Designing an antibody against a DUF3253 domain-containing protein

The target is a DUF3253 domain-containing protein from Alphaproteobacteria, and the sequence used here may be just one domain of it. The site is a mostly helical surface, formed by residues near the N-terminus and a second helical stretch further along the chain. The binder is an antibody Fv, the paired heavy-chain and light-chain variable domains. Every structure here is computed, and every outcome is a prediction about binding rather than a measurement.

The target sequence is: MNDDTVDNTILSLVEASGAGKSISPAEAAQALDAENWRSRLSAVKQGAVRLAQAGRVEILRKGKPVGPADFKGVYRITLKT

The starting antibody is: VH: EVQLVESGGGLVKPGGSLKLSCTASGFTEDPAGMSWVRQTPEKRLEWVAFIYFRSGDKYYPDTVKGRFTISRDNAENTLYLQMSSLKSEDTAIYYCARDYYNRFEYWGLGTTLTVSS VL: DIQMTQSPSSLSASLGGRVTITCKASQDVSKFVAWYQHKPGKGPRLLIHYASKLAPGIPSRFSGSGSGRDYSFSISNLEPEDVATYYCLQSRDLFSFGAGTKLELK

Co-folded model of the target and the binder:
Amino acid sequence: MNDDTVDNTILSLVEASGAGKSISPAEAAQALDAENWRSRLSAVKQGAVRLAQAGRVEILRKGKPVGPADFKGVYRITLKT
Amino acid sequence: EVQLVESGGGLVKPGGSLKLSCTASGFTEDPAGMSWVRQTPEKRLEWVAFIYFRSGDKYYPDTVKGRFTISRDNAENTLYLQMSSLKSEDTAIYYCARDYYNRFEYWGLGTTLTVSS
Amino acid sequence: DIQMTQSPSSLSASLGGRVTITCKASQDVSKFVAWYQHKPGKGPRLLIHYASKLAPGIPSRFSGSGSGRDYSFSISNLEPEDVATYYCLQSRDLFSFGAGTKLELK
Repeated sequence: MNDDTVDNTILSLVEASGAGKSISPAEAAQALDAENWRSRLSAVKQGAVRLAQAGRVEILRKGKPVGPADFKGVYRITLKT
Repeated sequence: EVQLVESGGGLVKPGGSLKLSCTASGFTEDPAGMSWVRQTPEKRLEWVAFIYFRSGDKYYPDTVKGRFTISRDNAENTLYLQMSSLKSEDTAIYYCARDYYNRFEYWGLGTTLTVSS
Repeated sequence: DIQMTQSPSSLSASLGGRVTITCKASQDVSKFVAWYQHKPGKGPRLLIHYASKLAPGIPSRFSGSGSGRDYSFSISNLEPEDVATYYCLQSRDLFSFGAGTKLELK
């Protein structure tokens, strides 16, 4: 899976969700591969990290921003304003 | 003000070649990529080439693959479409478009290519 | 390749009326559908993106909906400036346009 495709898909979904809203990794993975979306979850996480490091998105846990490095568990992605 | 300006269209015989240009100005953010899209005389819109801004990876539909080459010069904010082995079905108005968030938000006014004997 | 089947190919409607145009994708496009207005001598104009989101500066009389493979676009309170050709675009897997719908006023 091309990194540009992953990153652009995440950005498209977070932009479409609107200000103050977020998407789940599953939503992004399903947009990339509806039938085999679980296989895309690692690529989505790596894309979210790249985009957060570039200042384009924020990674949220329990509604609070976390750093793009060294997080575990459930997360969501939102557009950084 | 943001602007995309296409140029380089003209009349070409079948089998000939032509290079189109598109100059971007006024944009403050880099796009995800850029495309060439054409409108045929039958009023169909057809995507014909896409290039990612960062990677430079290029994509084409089968109808033009091997005959058209998209390229860019980021220092001059210019997108190119090199067309060869032109056919009458390539006659169209050619637009450049900037891709943001999986959509073409900004378009030029187009430049016309006529391929005729 | 994802094909977009757009209907109808042409429409004739009255000022102040409402029209609806549909696009059906050959496979799921996950709401990555945009709608464009195109007038001669101008570049296409983005109206709707992500199936239902208004582009900046577009009046709310334009609307879109849909999911999966089935998408709709509507114009209410038709005005003379709405005379144009309208296209759907899928951007789920590269790009494909519908064949277009020519809108005329009665």

Residues are numbered sequentially along each chain, not by an antibody numbering scheme. Each variant is made from, and compared with, the best design so far, called the baseline.

At the start, heavy-chain CDR-H2 meets target N2, D4, T5 and D7, while CDR-H3 lies along target N8, L11, S12 and E15. The light-chain loops reach target S12, L13, A16 and A31.

What happens when light-chain D28M replaces an acid in CDR-L1 with methionine? The variant ranks higher and becomes the baseline. The aspartate only grazes target A34, and the methionine makes no lasting contact with the target. Shedding a negative charge near a site with several acidic residues may help, but the contacts themselves do not explain the gain.

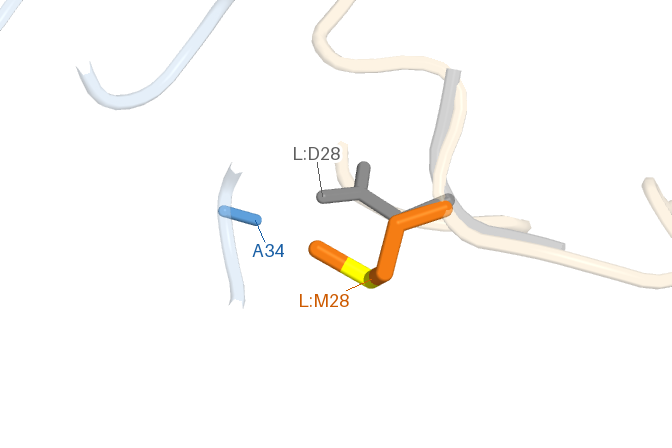
Light-chain D28M is shown with target A34, with the old side chain in gray, the new one in orange and the target in blue. Each close-up shows one of several predicted models, with close polar atoms joined by dashes; some don't hold up in repeat predictions, and the text doesn't count them.

How does the antibody respond to two new arginines, heavy-chain Y52R and light-chain K53R? It ranks far lower, and both edits are dropped. In the baseline, heavy-chain Y52 in CDR-H2 rests against target D4, and light-chain K53 in CDR-L2 hydrogen-bonds to the backbone of target A16. The variant cannot be placed on the target with confidence, so there are no new contacts to read. Arginine beside an aspartate sounds attractive, but it costs a flat ring here. Either edit could be responsible.

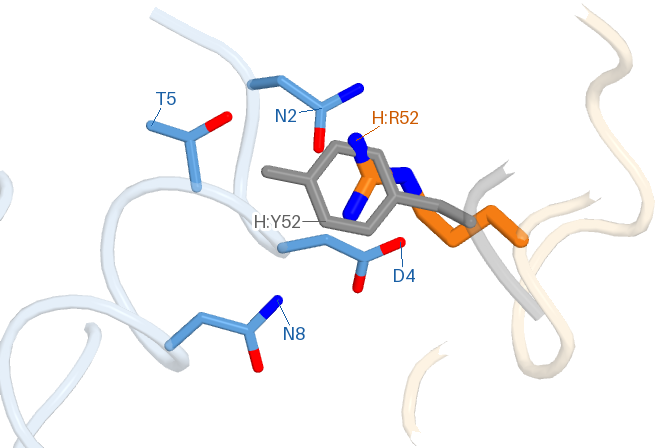
Heavy-chain Y52R is shown with target N2, D4, T5 and N8.

What about heavy-chain M34E/D57N, which adds an acid in CDR-H1 and removes one in CDR-H2? This pair ranks far higher, and both edits are carried forward. Heavy-chain D57 hydrogen-bonds to target N2 but sits close to the like charge of target D4. Asparagine is similar in size and neutral, and it hydrogen-bonds to D4 instead. Heavy-chain position 34 has no steady target contact in either form.

Elsewhere, light-chain F32 gains packing against target T9. Heavy-chain R54 loses its salt bridge to target D4 along with an unfavorable approach to target R50, and heavy-chain N102 loses a hydrogen bond to target S12. Trading repulsion for a hydrogen bond is a plausible source of the gain, though the two edits are not tested apart.

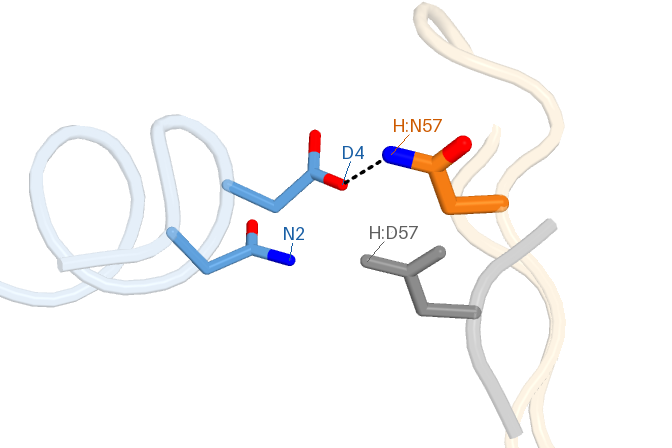
Heavy-chain D57N is shown with target N2 and D4.

Does leucine suit CDR-H3, through heavy-chain N102L? The result ranks far lower, so the baseline stands. The asparagine now only brushes target N8 and S12, whereas leucine packs against both, and heavy-chain Y52 also gains contact with target N8. This looks like a closer fit, so the contacts do not account for the loss.

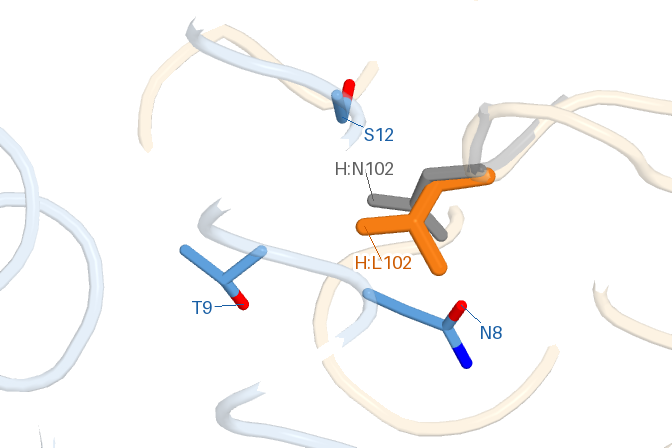
Heavy-chain N102L is shown with target N8, T9 and S12.

What does the framework edit light-chain H49F do? It ranks lower and is set aside. The histidine lightly touches target E15, while phenylalanine has no steady contact, although heavy-chain N102 gains packing on target S12. A polar ring may be a better neighbor for glutamate than a purely hydrocarbon one, but so faint a contact is thin evidence.

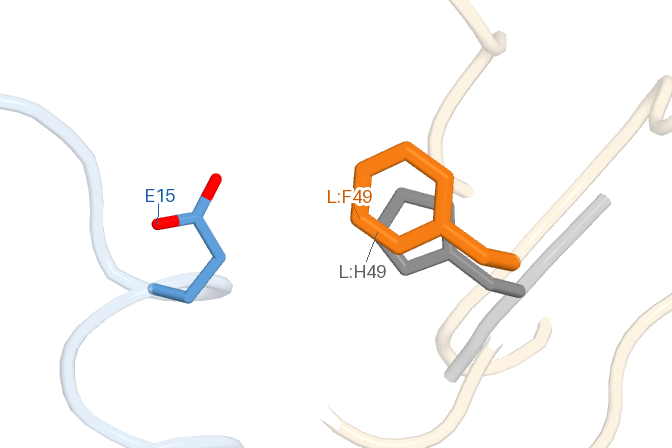
Light-chain H49F is shown with target E15.

Can aliphatic side chains stand in for two CDR-H2 rings, as in heavy-chain Y52L/F53V? The variant ranks far lower and is not kept. Heavy-chain Y52 lies against target D4, while heavy-chain F53 makes no steady target contact. With both replaced, no reliable binding arrangement emerges. The first ring may be needed against the target, or the second may support the loop, and this pair cannot tell us which.

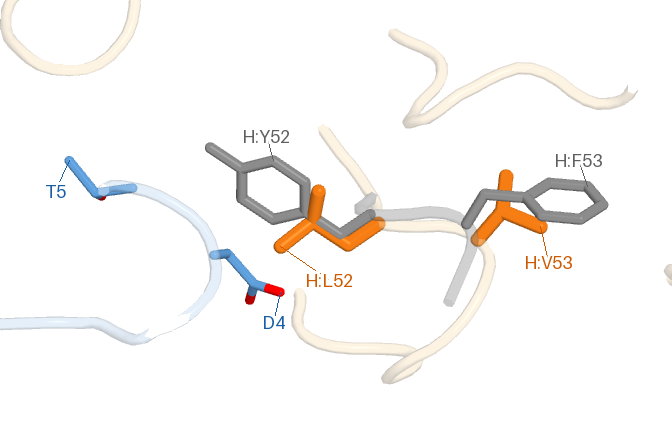
Heavy-chain Y52L/F53V, laid onto the baseline's pose, is shown with target D4 and T5.

What follows from reversing a charge in CDR-L2 with light-chain K53E? The design ranks far lower, and the lysine stays. In this baseline lysine only skims target A16, and glutamate does the same. Heavy-chain Y52 and N102 even gain packing, on target N8 and S12 respectively. Direct contacts give no reason for the drop. One possibility is repulsion over a longer distance, since the new acid lies by the neighbor of target E15.

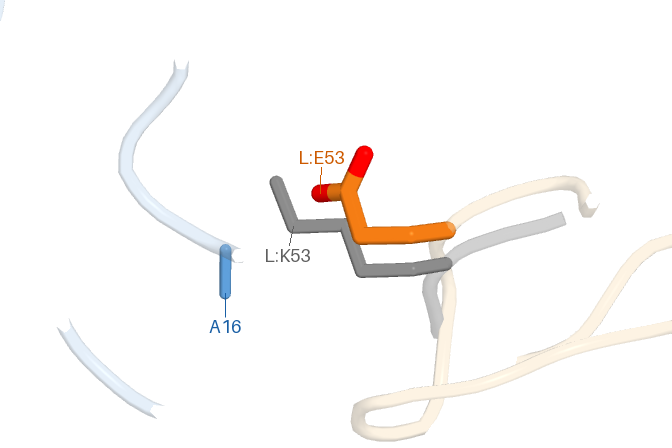
Light-chain K53E is shown with target A16.

How does a larger side chain fare in CDR-L1, with light-chain S30Y? It ranks lower, leaving the baseline unchanged. Serine sits against target A31, and tyrosine keeps that contact while extending to target A34. The added reach brings no predicted benefit, perhaps because a bulky ring is awkward to accommodate here.

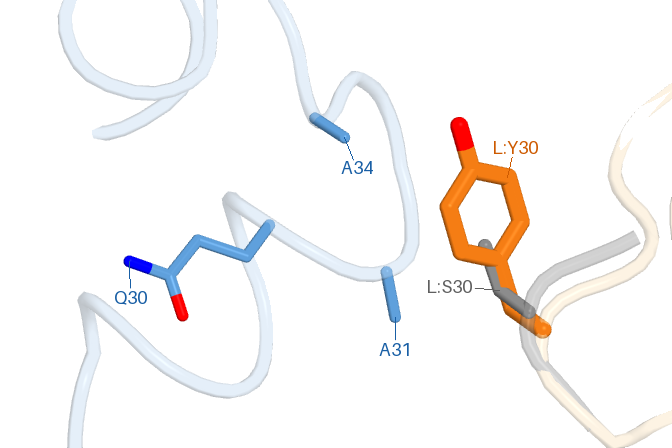
Light-chain S30Y is shown with target Q30, A31 and A34.

What if CDR-H2 takes heavy-chain Y52M/S55D? This combination ranks far lower and is discarded. Both original residues engage target D4, the tyrosine by packing and the serine through a hydrogen bond, and the variant's position on the target is too uncertain to describe. Methionine removes the ring, while aspartate would put a negative charge where a hydroxyl meets an acid. Either could do harm.

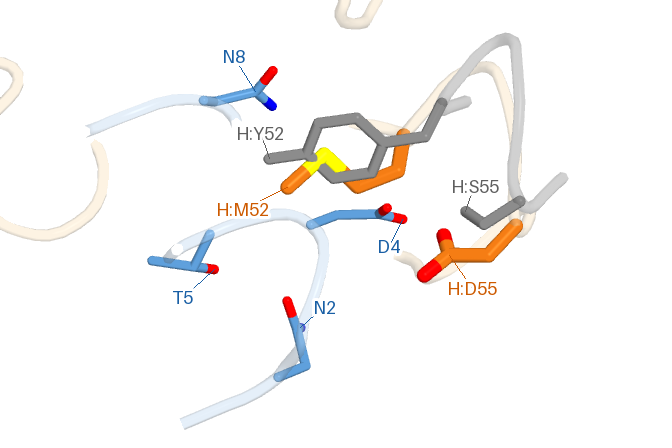
Heavy-chain Y52M/S55D is shown with target N2, D4, T5 and N8.

What happens when the CDR-H3 leucine comes with a second edit, in heavy-chain D99T/N102L? The pair ranks higher and becomes the baseline. Leucine again packs against target N8 and S12, which asparagine only brushes. Heavy-chain D99 has a faint contact with target N8, and threonine has no steady one.

The same leucine alone ranks far lower against the same baseline, so D99T makes the difference when leucine is present. Perhaps an aspartate is poorly tolerated near the hydrophobic side chain, or threonine lets the loop settle differently. The contacts do not show which, and D99T is not tested alone.

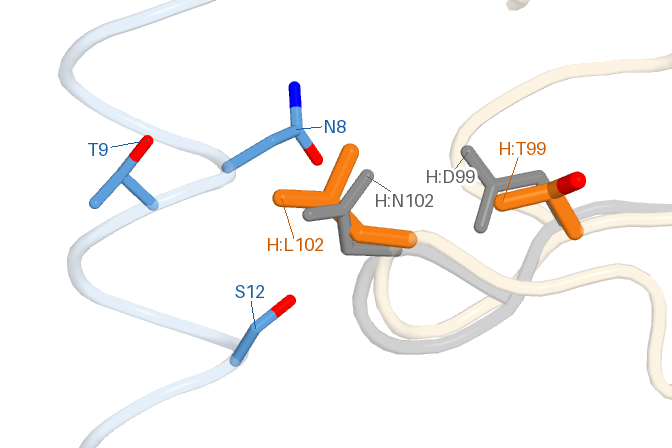
Heavy-chain D99T/N102L is shown with target N8, T9 and S12.

Where does heavy-chain S55P/L102N lead, with proline in CDR-H2 and asparagine restored in CDR-H3? It ranks far lower, and neither edit is retained. In the baseline, heavy-chain S55 hydrogen-bonds to target D4 and heavy-chain L102 packs against target N8 and S12. The variant yields no trustworthy pose. Proline lacks the hydroxyl and constrains the backbone, which makes it a suspect, but the loss of leucine may matter too.

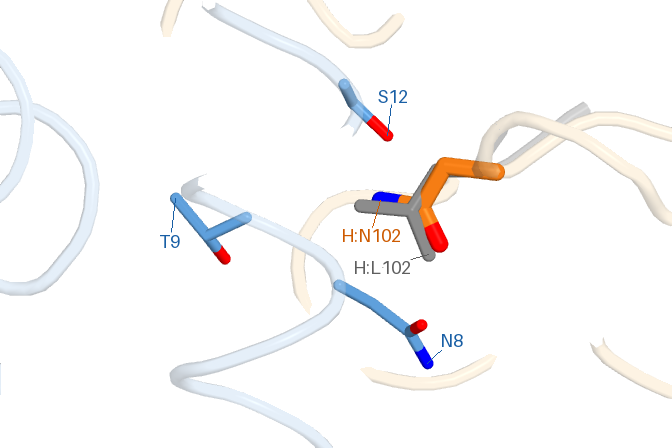
Heavy-chain L102N is shown with target N8, T9 and S12.

How do two tryptophans perform, heavy-chain Y52W and light-chain R92W? Together they rank lower, so the baseline holds. The larger heavy-chain ring keeps the contact with target D4 and adds target N8, but heavy-chain N57 loses its hydrogen bond to D4. In CDR-L3, the arginine's hydrogen bond to the backbone of target L32 gives way to one from tryptophan to the backbone of target A31. Extra bulk may disturb the neighboring bond, or the lost positive charge may count.

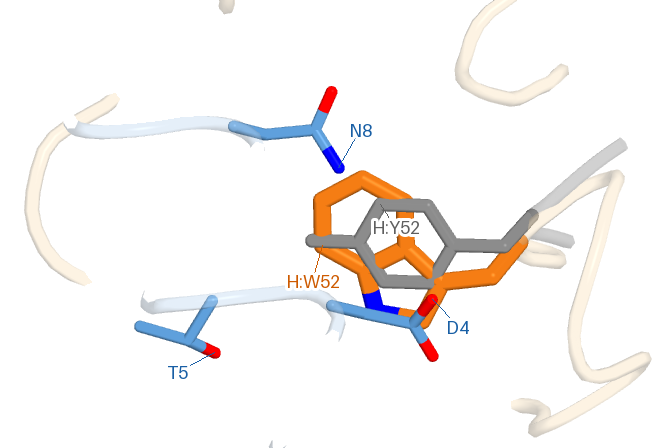
Heavy-chain Y52W is shown with target D4, T5 and N8.

What comes of two conservative edits, light-chain S30A/R92K? The variant ranks higher, and both join the baseline. Alanine in CDR-L1 packs against target A31 as serine does, and lysine in CDR-L3 keeps the hydrogen bond to the backbone of target L32. A methyl group is a natural partner for alanine, and lysine preserves the charge. Still, the unchanged contacts do not explain the gain, and neither edit can claim it alone.

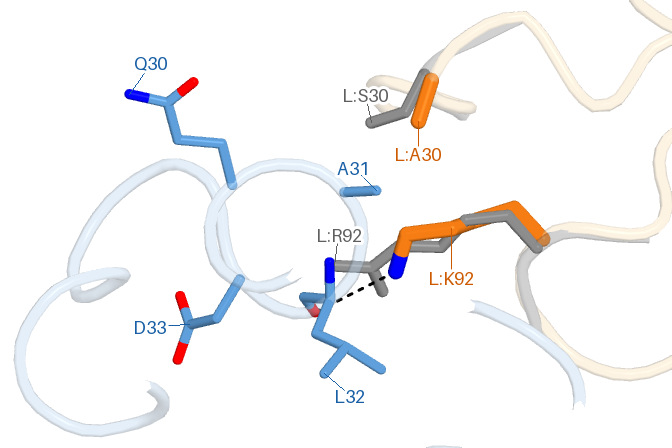
Light-chain S30A/R92K is shown with target Q30, A31, L32 and D33.

What is the effect of heavy-chain R103L together with light-chain K53R? The design ranks far lower and is abandoned. Heavy-chain R103 in CDR-H3 forms a salt bridge with target E15, and light-chain K53 hydrogen-bonds to the backbone of target A16. The variant has no dependable placement. Leucine cannot make that salt bridge, an obvious possible cost, but light-chain K53R also appears in an earlier variant that loses its pose and cannot be cleared.

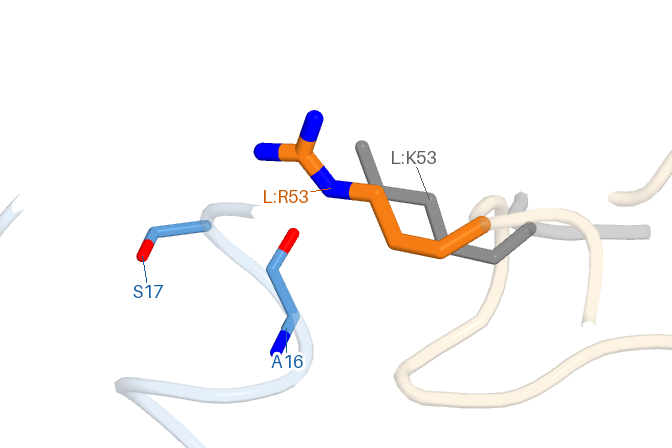
Light-chain K53R is shown with target A16 and S17.

How does a smaller ring do in CDR-H2, with heavy-chain Y52H? It ranks about the same, and the baseline keeps its tyrosine. Histidine packs against target D4 just as tyrosine does. Heavy-chain Y59 gains packing and a hydrogen bond with target D4, and heavy-chain L102 gains a backbone hydrogen bond to target S12, without a net advantage. Every variant with a ring at heavy-chain position 52 holds a pose, while those with arginine, leucine or methionine do not. This suggests that ring shape matters, though each of those three comes with another edit.

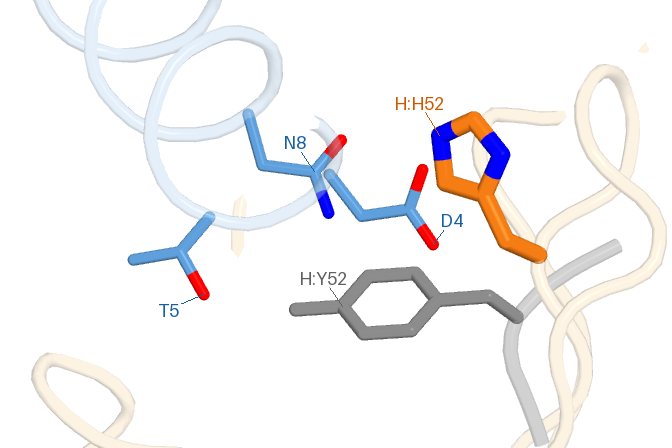
Heavy-chain Y52H is shown with target D4, T5 and N8.

The best design overall carries heavy-chain M34E/D57N/D99T/N102L and light-chain D28M/S30A/R92K. It ranks far higher than the starting antibody, and its interface is predicted with confidence.

Its sequence is: VH: EVQLVESGGGLVKPGGSLKLSCTASGFTEDPAGESWVRQTPEKRLEWVAFIYFRSGNKYYPDTVKGRFTISRDNAENTLYLQMSSLKSEDTAIYYCARTYYLRFEYWGLGTTLTVSS VL: DIQMTQSPSSLSASLGGRVTITCKASQMVAKFVAWYQHKPGKGPRLLIHYASKLAPGIPSRFSGSGSGRDYSFSISNLEPEDVATYYCLQSKDLFSFGAGTKLELK

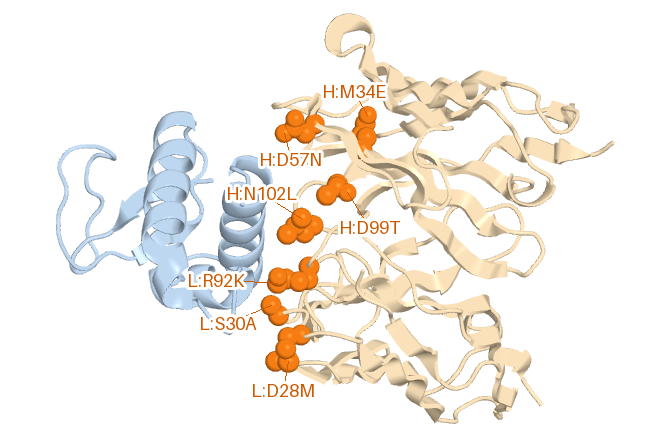
The whole final complex is shown with the target in pale blue, the binder in pale orange and the side chains that differ from the start as orange spheres.

So what does this target want from a binder? Around target D4, the predictions favor a modest aromatic ring at heavy-chain 52, tyrosine or histidine, with neutral hydrogen-bond donors at heavy-chain S55 and N57. Heavy-chain Y59 bonds to target N2, and heavy-chain R54 and R103 pair with target D7 and E15. Along the helix, heavy-chain Y101 and light-chain F32 and Y50 supply aromatic packing across target T9 to A16, although these residues are never varied. Leucine at heavy-chain 102 covers target N8 and S12, but is favored only in company with heavy-chain T99. The preferred light chain has a small side chain at position 30 against target A31, and lysines at 53 and 92 bonding to the backbone of target A16 and L32.

The predictions argue against an acid at light-chain 53, phenylalanine at light-chain 49 and tyrosine at light-chain 30. Less certainly, because the edits come in pairs, they discourage acids beside target D4, losing the ring at heavy-chain 52 and giving up the salt bridge to target E15. They also give no reason to add bulk merely for more contact, since several variants that touch more of the target rank lower.